# Fitting a nanobody to the helical face of a TusA-like sulfurtransferase

The site on this gammaproteobacterial TusA-like sulfurtransferase posed a problem of mixed chemistry. Its helices and an adjoining loop set leucines, a phenylalanine and a proline beside a lysine, an aspartate and an asparagine. A binder had to cover nonpolar surface while accommodating polar groups that are costly to strip of water.

Target sequence: MIETLTCDAELDARGLNCPLPLLKAKMELNRLASGAVLKVIATDAGSQRDFSTFARLSGHTLLHETAESGTYTYWLRKA

Starting nanobody (VHH) sequence: EVQLVESGGGLVQAGGSLRLSCVASGITISDHFLAWYRQPPGNERDWVATIIEGMTFYADSVKGRFTVSRDNAKNTLYLQMNSLEPEDTATYYCWDAENDIWGQGTLVTVSS

Structure prediction before any mutation:
């Protein structure tokens, strides 16, 4: 069963450019317990590649992502 | 308890190179987000470079000229600055995002 749309914390990173969305997401994930889910909202198109790579390298799980009208949303589960 | 100490700044001719160091104490840099910022004279601090989980990020103005790296054994963040230009003149700071702690800065002056 895939965990979707629920989150334990939300980060609004709209209007921020690289690397600020990723920087702030890492800060929020550091404060969360293992298994908690962070929802990140961004508008920087480059964030899609950044968050995909970050999840792979950090060991956090990118549960879901959406892209709609220049708004990109990511659900990351803290390892 | 957390301290960041920058060094390596100085006067250099355009086209030259400098390597800045940021030595951290009270934290382990591999567990923290550290970044380089700079403040040109009379201006706000601008982001320069960041290293996150082995990924590196650079401001467009320095991409291809600056390289950020770290040595975890020495608890030190580095910024290698090549092909320096007069507009790179600024006080350079390292920043620990989690504690919101800045170093005291190291001045880089690039003469034409």
């Amino acid at each position: 069963m895939i965990e979707t749309l629920t989150c334990d914390a939300e980060l609004d990173a709209r209007g921020l450019n690289c690397p600020l969305p990723l920087l702030k997401a890492k800060m929020e994930l550091n404060r969360l317990a293992s298994g908690a889910v962070l929802k990140v909202i961004a508008t920087d198109a480059g964030s899609q590649r950044d968050f995909s790579t970050f999840a792979r390298l950090s060991g956090h799980t990118l549960l879901h992502e959406t892209a709609e009208s220049g708004t990109y949303t990511y659900w990351l589960r803290k390892a | 308890e957390v301290q960041l100490v920058e060094s390596g700044g100085g006067l250099v001719q355009a086209g030259g190179s400098l390597r800045l160091s940021c030595v951290a104490s009270g934290i382990t840099i591999s567990d923290h987000f550290l970044a380089w910022y700079r403040q040109p004279p009379g201006n706000e601090r601008d982001w320069v470079a960041t290293i996150i989980e082995g990924m590196t990020f650079y401001a467009d103005s320095v991409k291809g000229r600056f390289t950020v790296s770290r040595d975890n054994a020495k608890n030190t963040l580095y910024l290698q600055m090549n092909s320096l230009e007069p507009e790179d003149t600024a006080t350079y700071y390292c920043w620990d995002a989690e504690n919101d702690i800045w170093g005291q800065g190291t001045l880089v002056t690039v003469s034409s």

All structures and binding outcomes described here came from computational prediction, not measurement. Residues are numbered sequentially along each chain, without an antibody numbering scheme.

In the starting model, the binder's CDR2 laid M55 and F57 across largely nonpolar surface, while its I52 touched target K26 and its E53 formed a salt bridge with the same lysine. F33 in CDR1 met target L23 and K26, framework W47 rested on target P19, and E98 in CDR3 hydrogen-bonded to target N30.

## The aromatic residues of CDR1 and CDR2

The design F57Y/A97R seemed, in prediction, to hurt binding relative to the starting sequence. Binder F57 had covered target C18, P19, L22 and D50, whereas A97 in CDR3 had only grazed target M27. The variant could not be placed reliably, so the cost of the added hydroxyl could not be separated from that of the bulky cation.

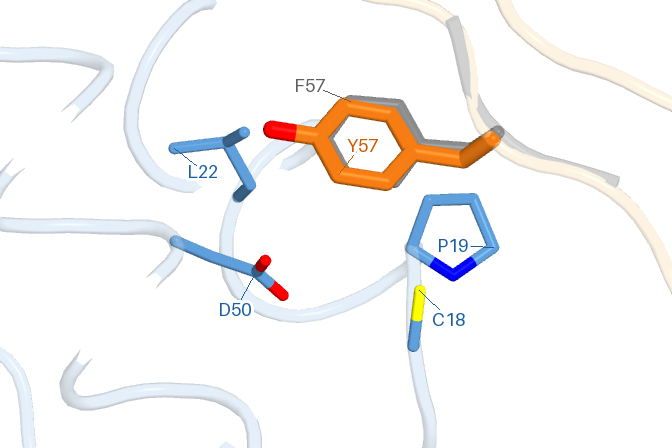
F57Y overlaid on the earlier pose near target C18, P19, L22 and D50, with the old side chain gray, the new one orange and target residues blue. Each close-up shows one of several predicted models, with close polar atoms joined by dashes; the text goes by what most predictions agree on, which may be fewer bonds.

Carrying F33Y/I52S, the binder was predicted to interact more weakly than the running best. Binder F33 and I52 had both leaned on target K26, with F33 also reaching target L23. No dependable structure emerged, but both mutations added polarity, which plausibly suited a leucine and a lysine's hydrocarbon stem less well.

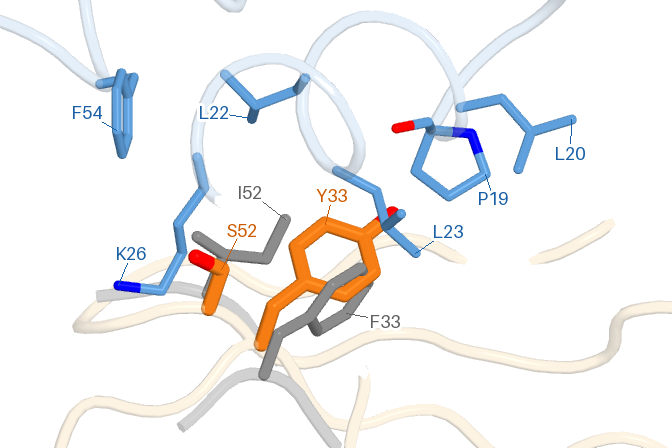
F33Y/I52S overlaid on the earlier pose, with target P19, L20, L22, L23, K26 and F54.

With F33M/F57W, binding was expected to be comparable, and the running best stayed unchanged. A flexible thioether replaced the ring on target L23 and K26, and a larger indole replaced the ring on target C18, P19, L22 and D50. Both remained hydrophobic, which may explain the tolerance, although their new contacts were uncertain.

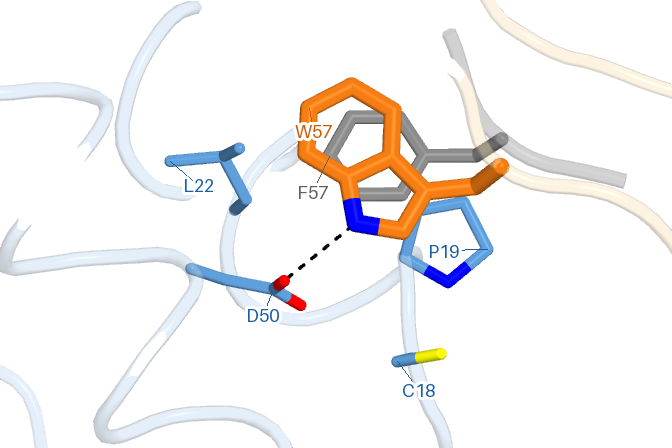
F57W beside target C18, P19, L22 and D50.

## The polar contacts around target K26 and N30

E98K appeared to harm predicted binding. The binder's glutamate had offered a hydrogen-bond acceptor to target N30, a role that a lysine side chain cannot fill. The variant's position was unresolved, so loss of that bond was only an inferred cause.

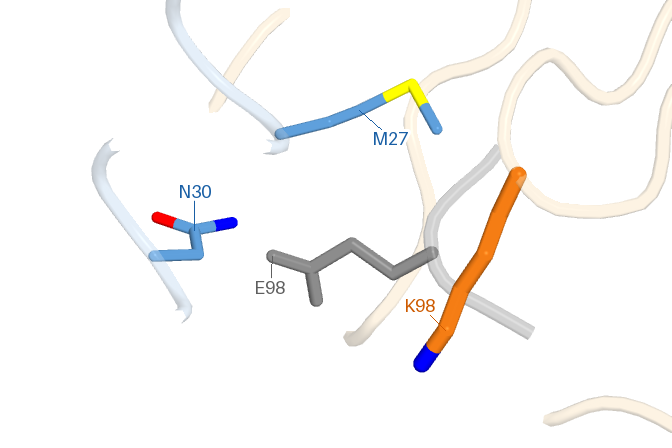
E98K beside target M27 and N30.

With H32R/E98L, the modelled interaction was weaker than that of the running best. H32 in CDR1 had made no lasting contact, while leucine at binder position 98 removed the group bonded to target N30. That loss seemed the likelier explanation, but the arginine was never tested alone and the complex could not be modelled with confidence.

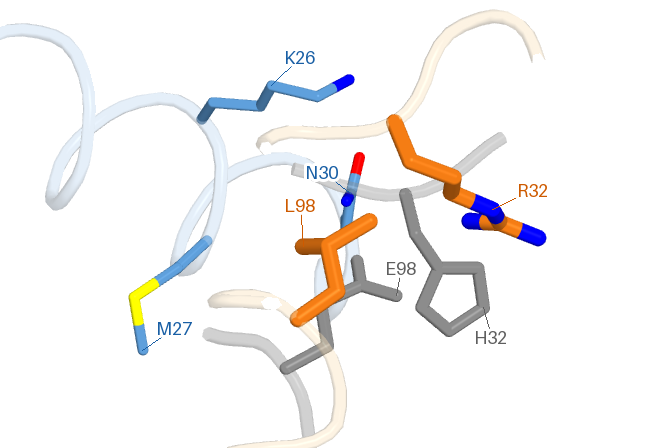
H32R/E98L overlaid on the earlier pose, with target K26, M27 and N30.

If E53R was made, binding was predicted to be poorer. The mutation replaced the binder's salt-bridge partner for target K26 with another positive charge. Repulsion was a reasonable inference, though no trustworthy pose was available to show it.

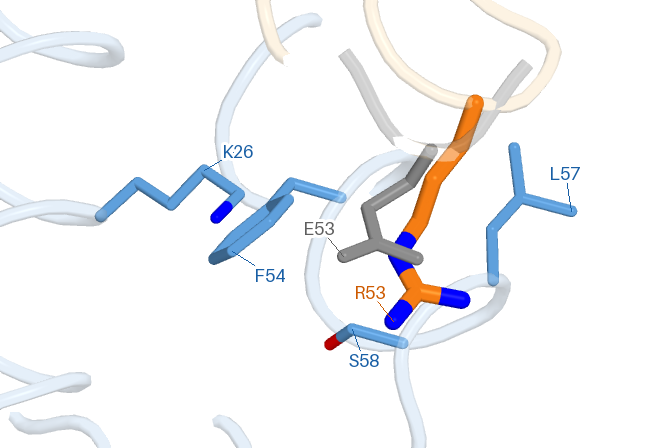
E53R beside target K26, F54, L57 and S58.

## CDR2 and the helical face

I52F seemed not to matter for predicted binding and was not kept. The new ring retained the contact with target K26 and reached target F54. Elsewhere, binder F33 gained target L22, and binder E98 formed a salt bridge with target K26. These added contacts did not explain the unchanged outcome.

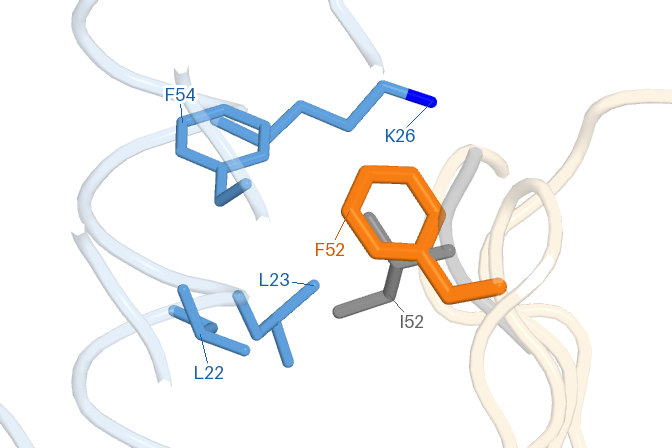
I52F beside target L22, L23, K26 and F54.

Carrying E53K/M55W, the binder had a weaker computed interaction than the running best. Binder E53 had paired with target K26, and binder M55 had fitted against target L22, T53, F54 and L57. The charge reversal echoed E53R, and a rigid indole may also have fitted badly, but the variant gave no reliable arrangement to examine.

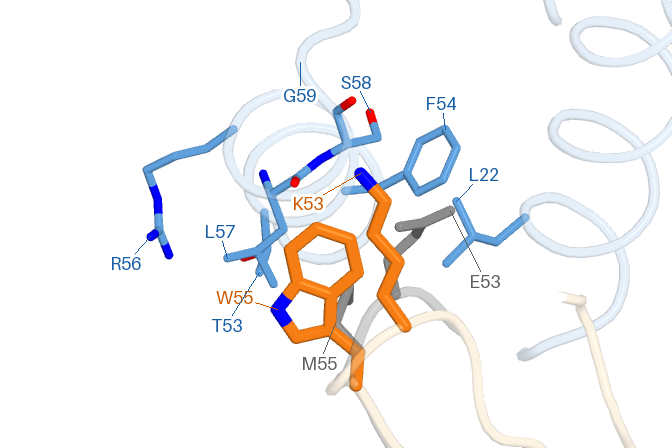
E53K/M55W overlaid on the earlier pose, with target L22, T53, F54, R56, L57, S58 and G59.

With M55Q alone, binding was expected to be poorer. Glutamine has roughly methionine's length, but would bring an amide to the mostly nonpolar patch of target L22, T53, F54 and L57. Its placement was uncertain, yet the result suggested that binder position 55 needed hydrophobicity as well as reach.

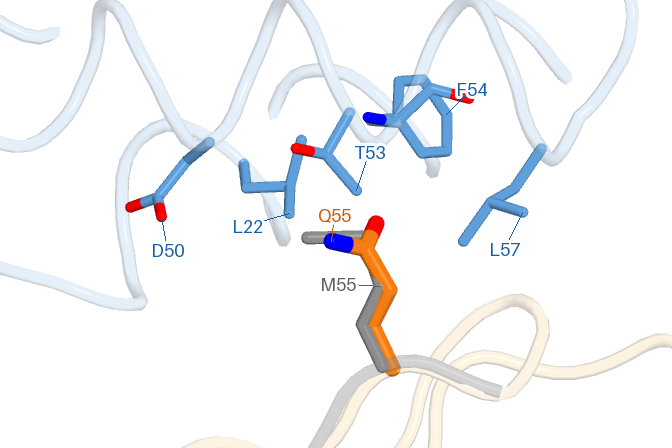
M55Q overlaid on the earlier pose, with target L22, D50, T53, F54 and L57.

I52L/E53L seemed to help predicted binding greatly, and this design became the running best. Binder L52 kept isoleucine's contact with target K26 and added target L22 and F54. Binder L53 gave up the salt bridge and lay against target F54, L57 and S58. Elsewhere, binder D31 gained a backbone hydrogen bond to target K26, binder F33 reached target P19, and binder A97 met target L23.

Covering the nonpolar helix surface apparently outweighed the lost ion pair, perhaps helped by the lysine's new polar partner. Neither leucine was tested alone, so the credit belonged to the pair.

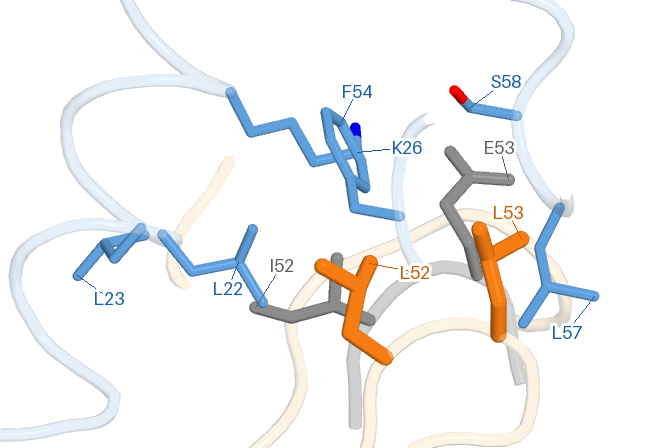
I52L/E53L beside target L22, L23, K26, F54, L57 and S58.

Carrying T50G/L53K, the binder was predicted to interact far more weakly than the new running best. Glycine at CDR2 position 50 lost threonine's contact with target P19. Binder K53 still reached target L57 and S58 but no longer F54, and binder F57 came away from target D50. Uncovering target F54 probably contributed, although glycine may also have loosened the binder's backbone.

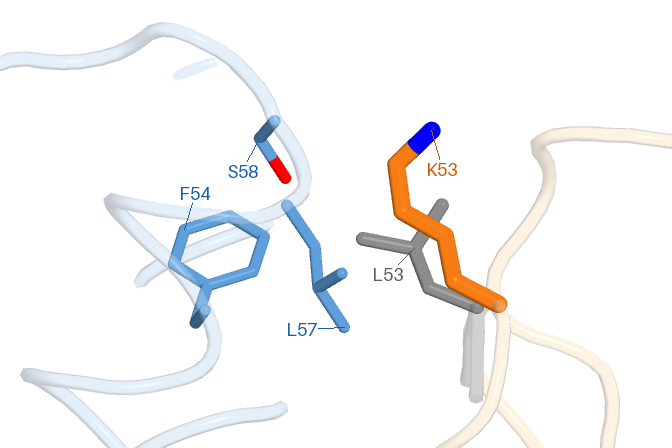
L53K beside target F54, L57 and S58.

## CDR3 and the polar rim

When E98D was made, binding was predicted to be better, and the mutation joined both leucines in the running best. By this stage, binder E98 had a salt bridge to target K26 and a hydrogen bond to target N30, and it also lay against target K26 and M27. Aspartate kept both polar bonds without that packing. Binder T50 and A97 also lost their contacts with target P19 and L23, respectively. The contacts alone did not explain the gain, but a shorter acid may have made the same bonds at a lower cost in flexibility.

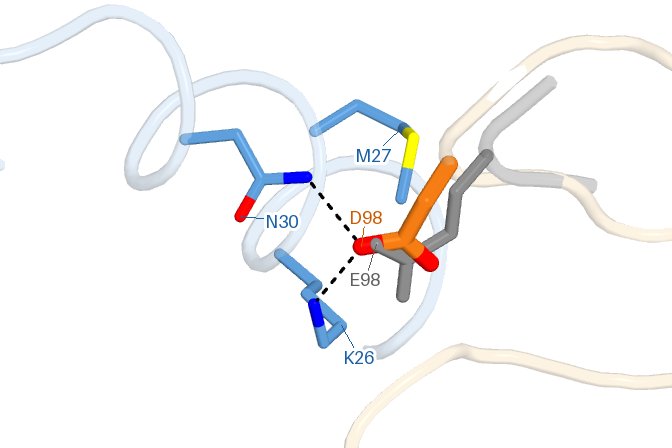
E98D beside target K26, M27 and N30.

F33L/D98K appeared to damage predicted binding severely. It removed the binder's ring from target P19 and L23 and reversed the charge facing target K26 and N30, leaving no credible pose. The earlier E98K result implicated the lysine, without clearing the leucine.

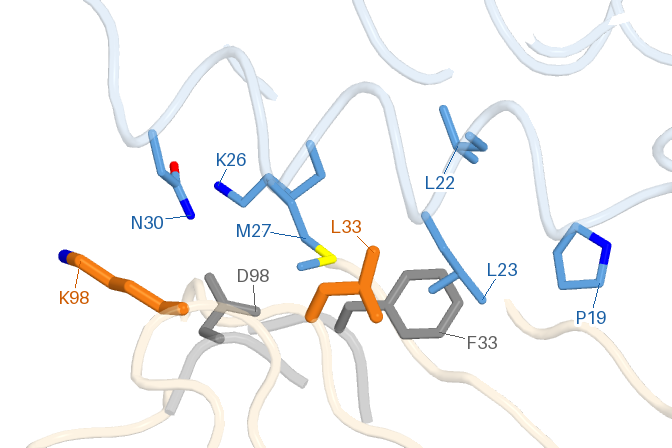
F33L/D98K beside target P19, L22, L23, K26, M27 and N30.

## CDR1 and the neighboring CDR2 side chains

With F33M/L53V, the modelled interaction was much weaker than that of the running best. Binder M33 kept target L23 but traded target P19 for K26 and M27. Binder V53 held target F54 and L57 but fell short of S58. Binder D31 lost its backbone bond to target K26, and binder F57 lost target C18 and D50. F33M had been tolerated earlier in a different combination, which cast suspicion on the shorter valine without isolating it.

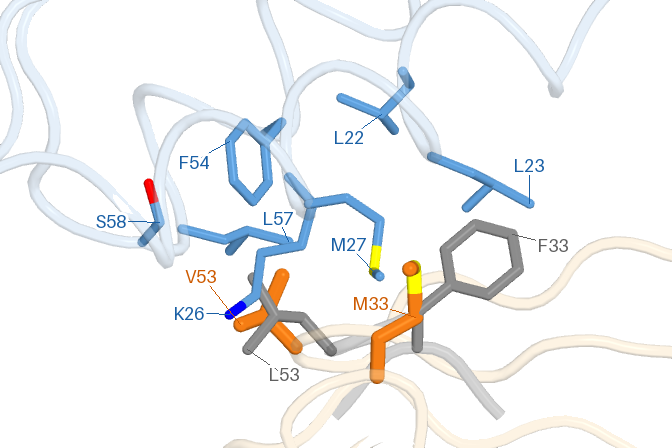
F33M/L53V beside target L22, L23, K26, M27, F54, L57 and S58.

If S30E was made, binding was expected to be comparable, and it was not carried forward. Neither serine nor glutamate at this CDR1 position touched the target consistently, so the added charge presumably stayed in solvent.

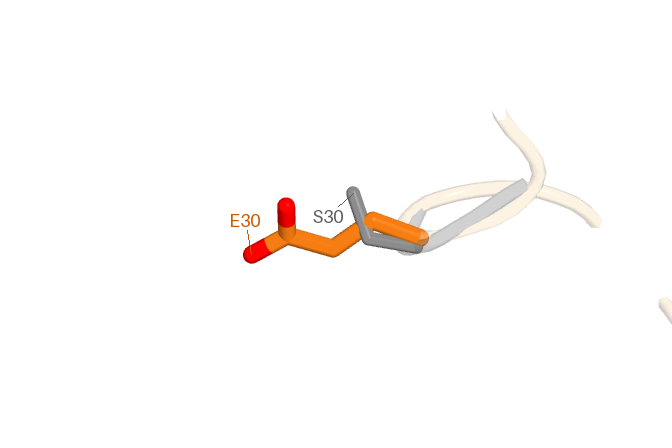
S30E, with no target residue near enough to be drawn.

L52Y/L53A seemed to hurt predicted binding badly. Together, the binder's leucines had covered target L22, K26, F54, L57 and S58, and their replacements could not be positioned with confidence. Alanine probably offered too little surface. A ring at binder position 52 had been tolerated in I52F, but tyrosine's hydroxyl may have added a penalty.

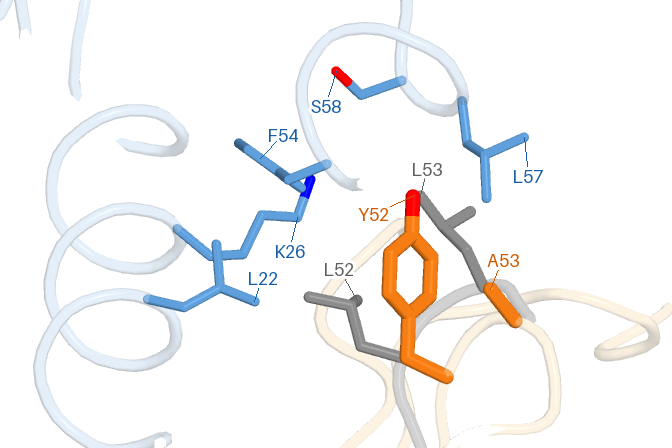
L52Y/L53A beside target L22, K26, F54, L57 and S58.

## The whole interface

The best design overall was I52L/E53L/E98D, which had a confidently modelled interface and was predicted to bind far better than the starting nanobody.

Final sequence: EVQLVESGGGLVQAGGSLRLSCVASGITISDHFLAWYRQPPGNERDWVATILLGMTFYADSVKGRFTVSRDNAKNTLYLQMNSLEPEDTATYYCWDADNDIWGQGTLVTVSS

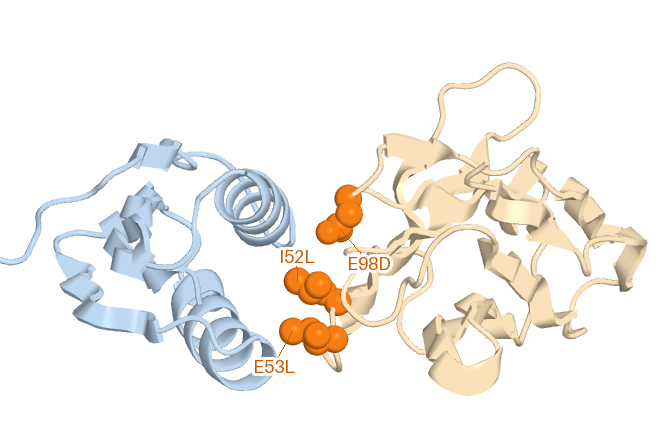
The final complex, with the target pale blue, the binder pale orange and side chains that differ from the start shown as orange spheres.

The predictions favored a hydrophobic CDR2 surface. Leucines at binder positions 52 and 53 shared target F54, binder M55 spanned target L22, D50, T53, F54 and L57, and binder F57 extended the cover to target C18 and P19. Aromatic side chains at binder F33, W47 and W95 completed the packing around target P19 and L23, although neither tryptophan was varied. At the polar rim, the models preferred a short acid at binder position 98, bonded to target K26 and N30, alongside the backbone hydrogen bond between binder D31 and target K26.

The predictions disfavored positive charge at binder positions 53 and 98 and a polar amide at 55. On the less direct evidence of paired mutations, they also argued against shrinking binder L53 or adding hydroxyl groups at binder positions 33, 52 and 57.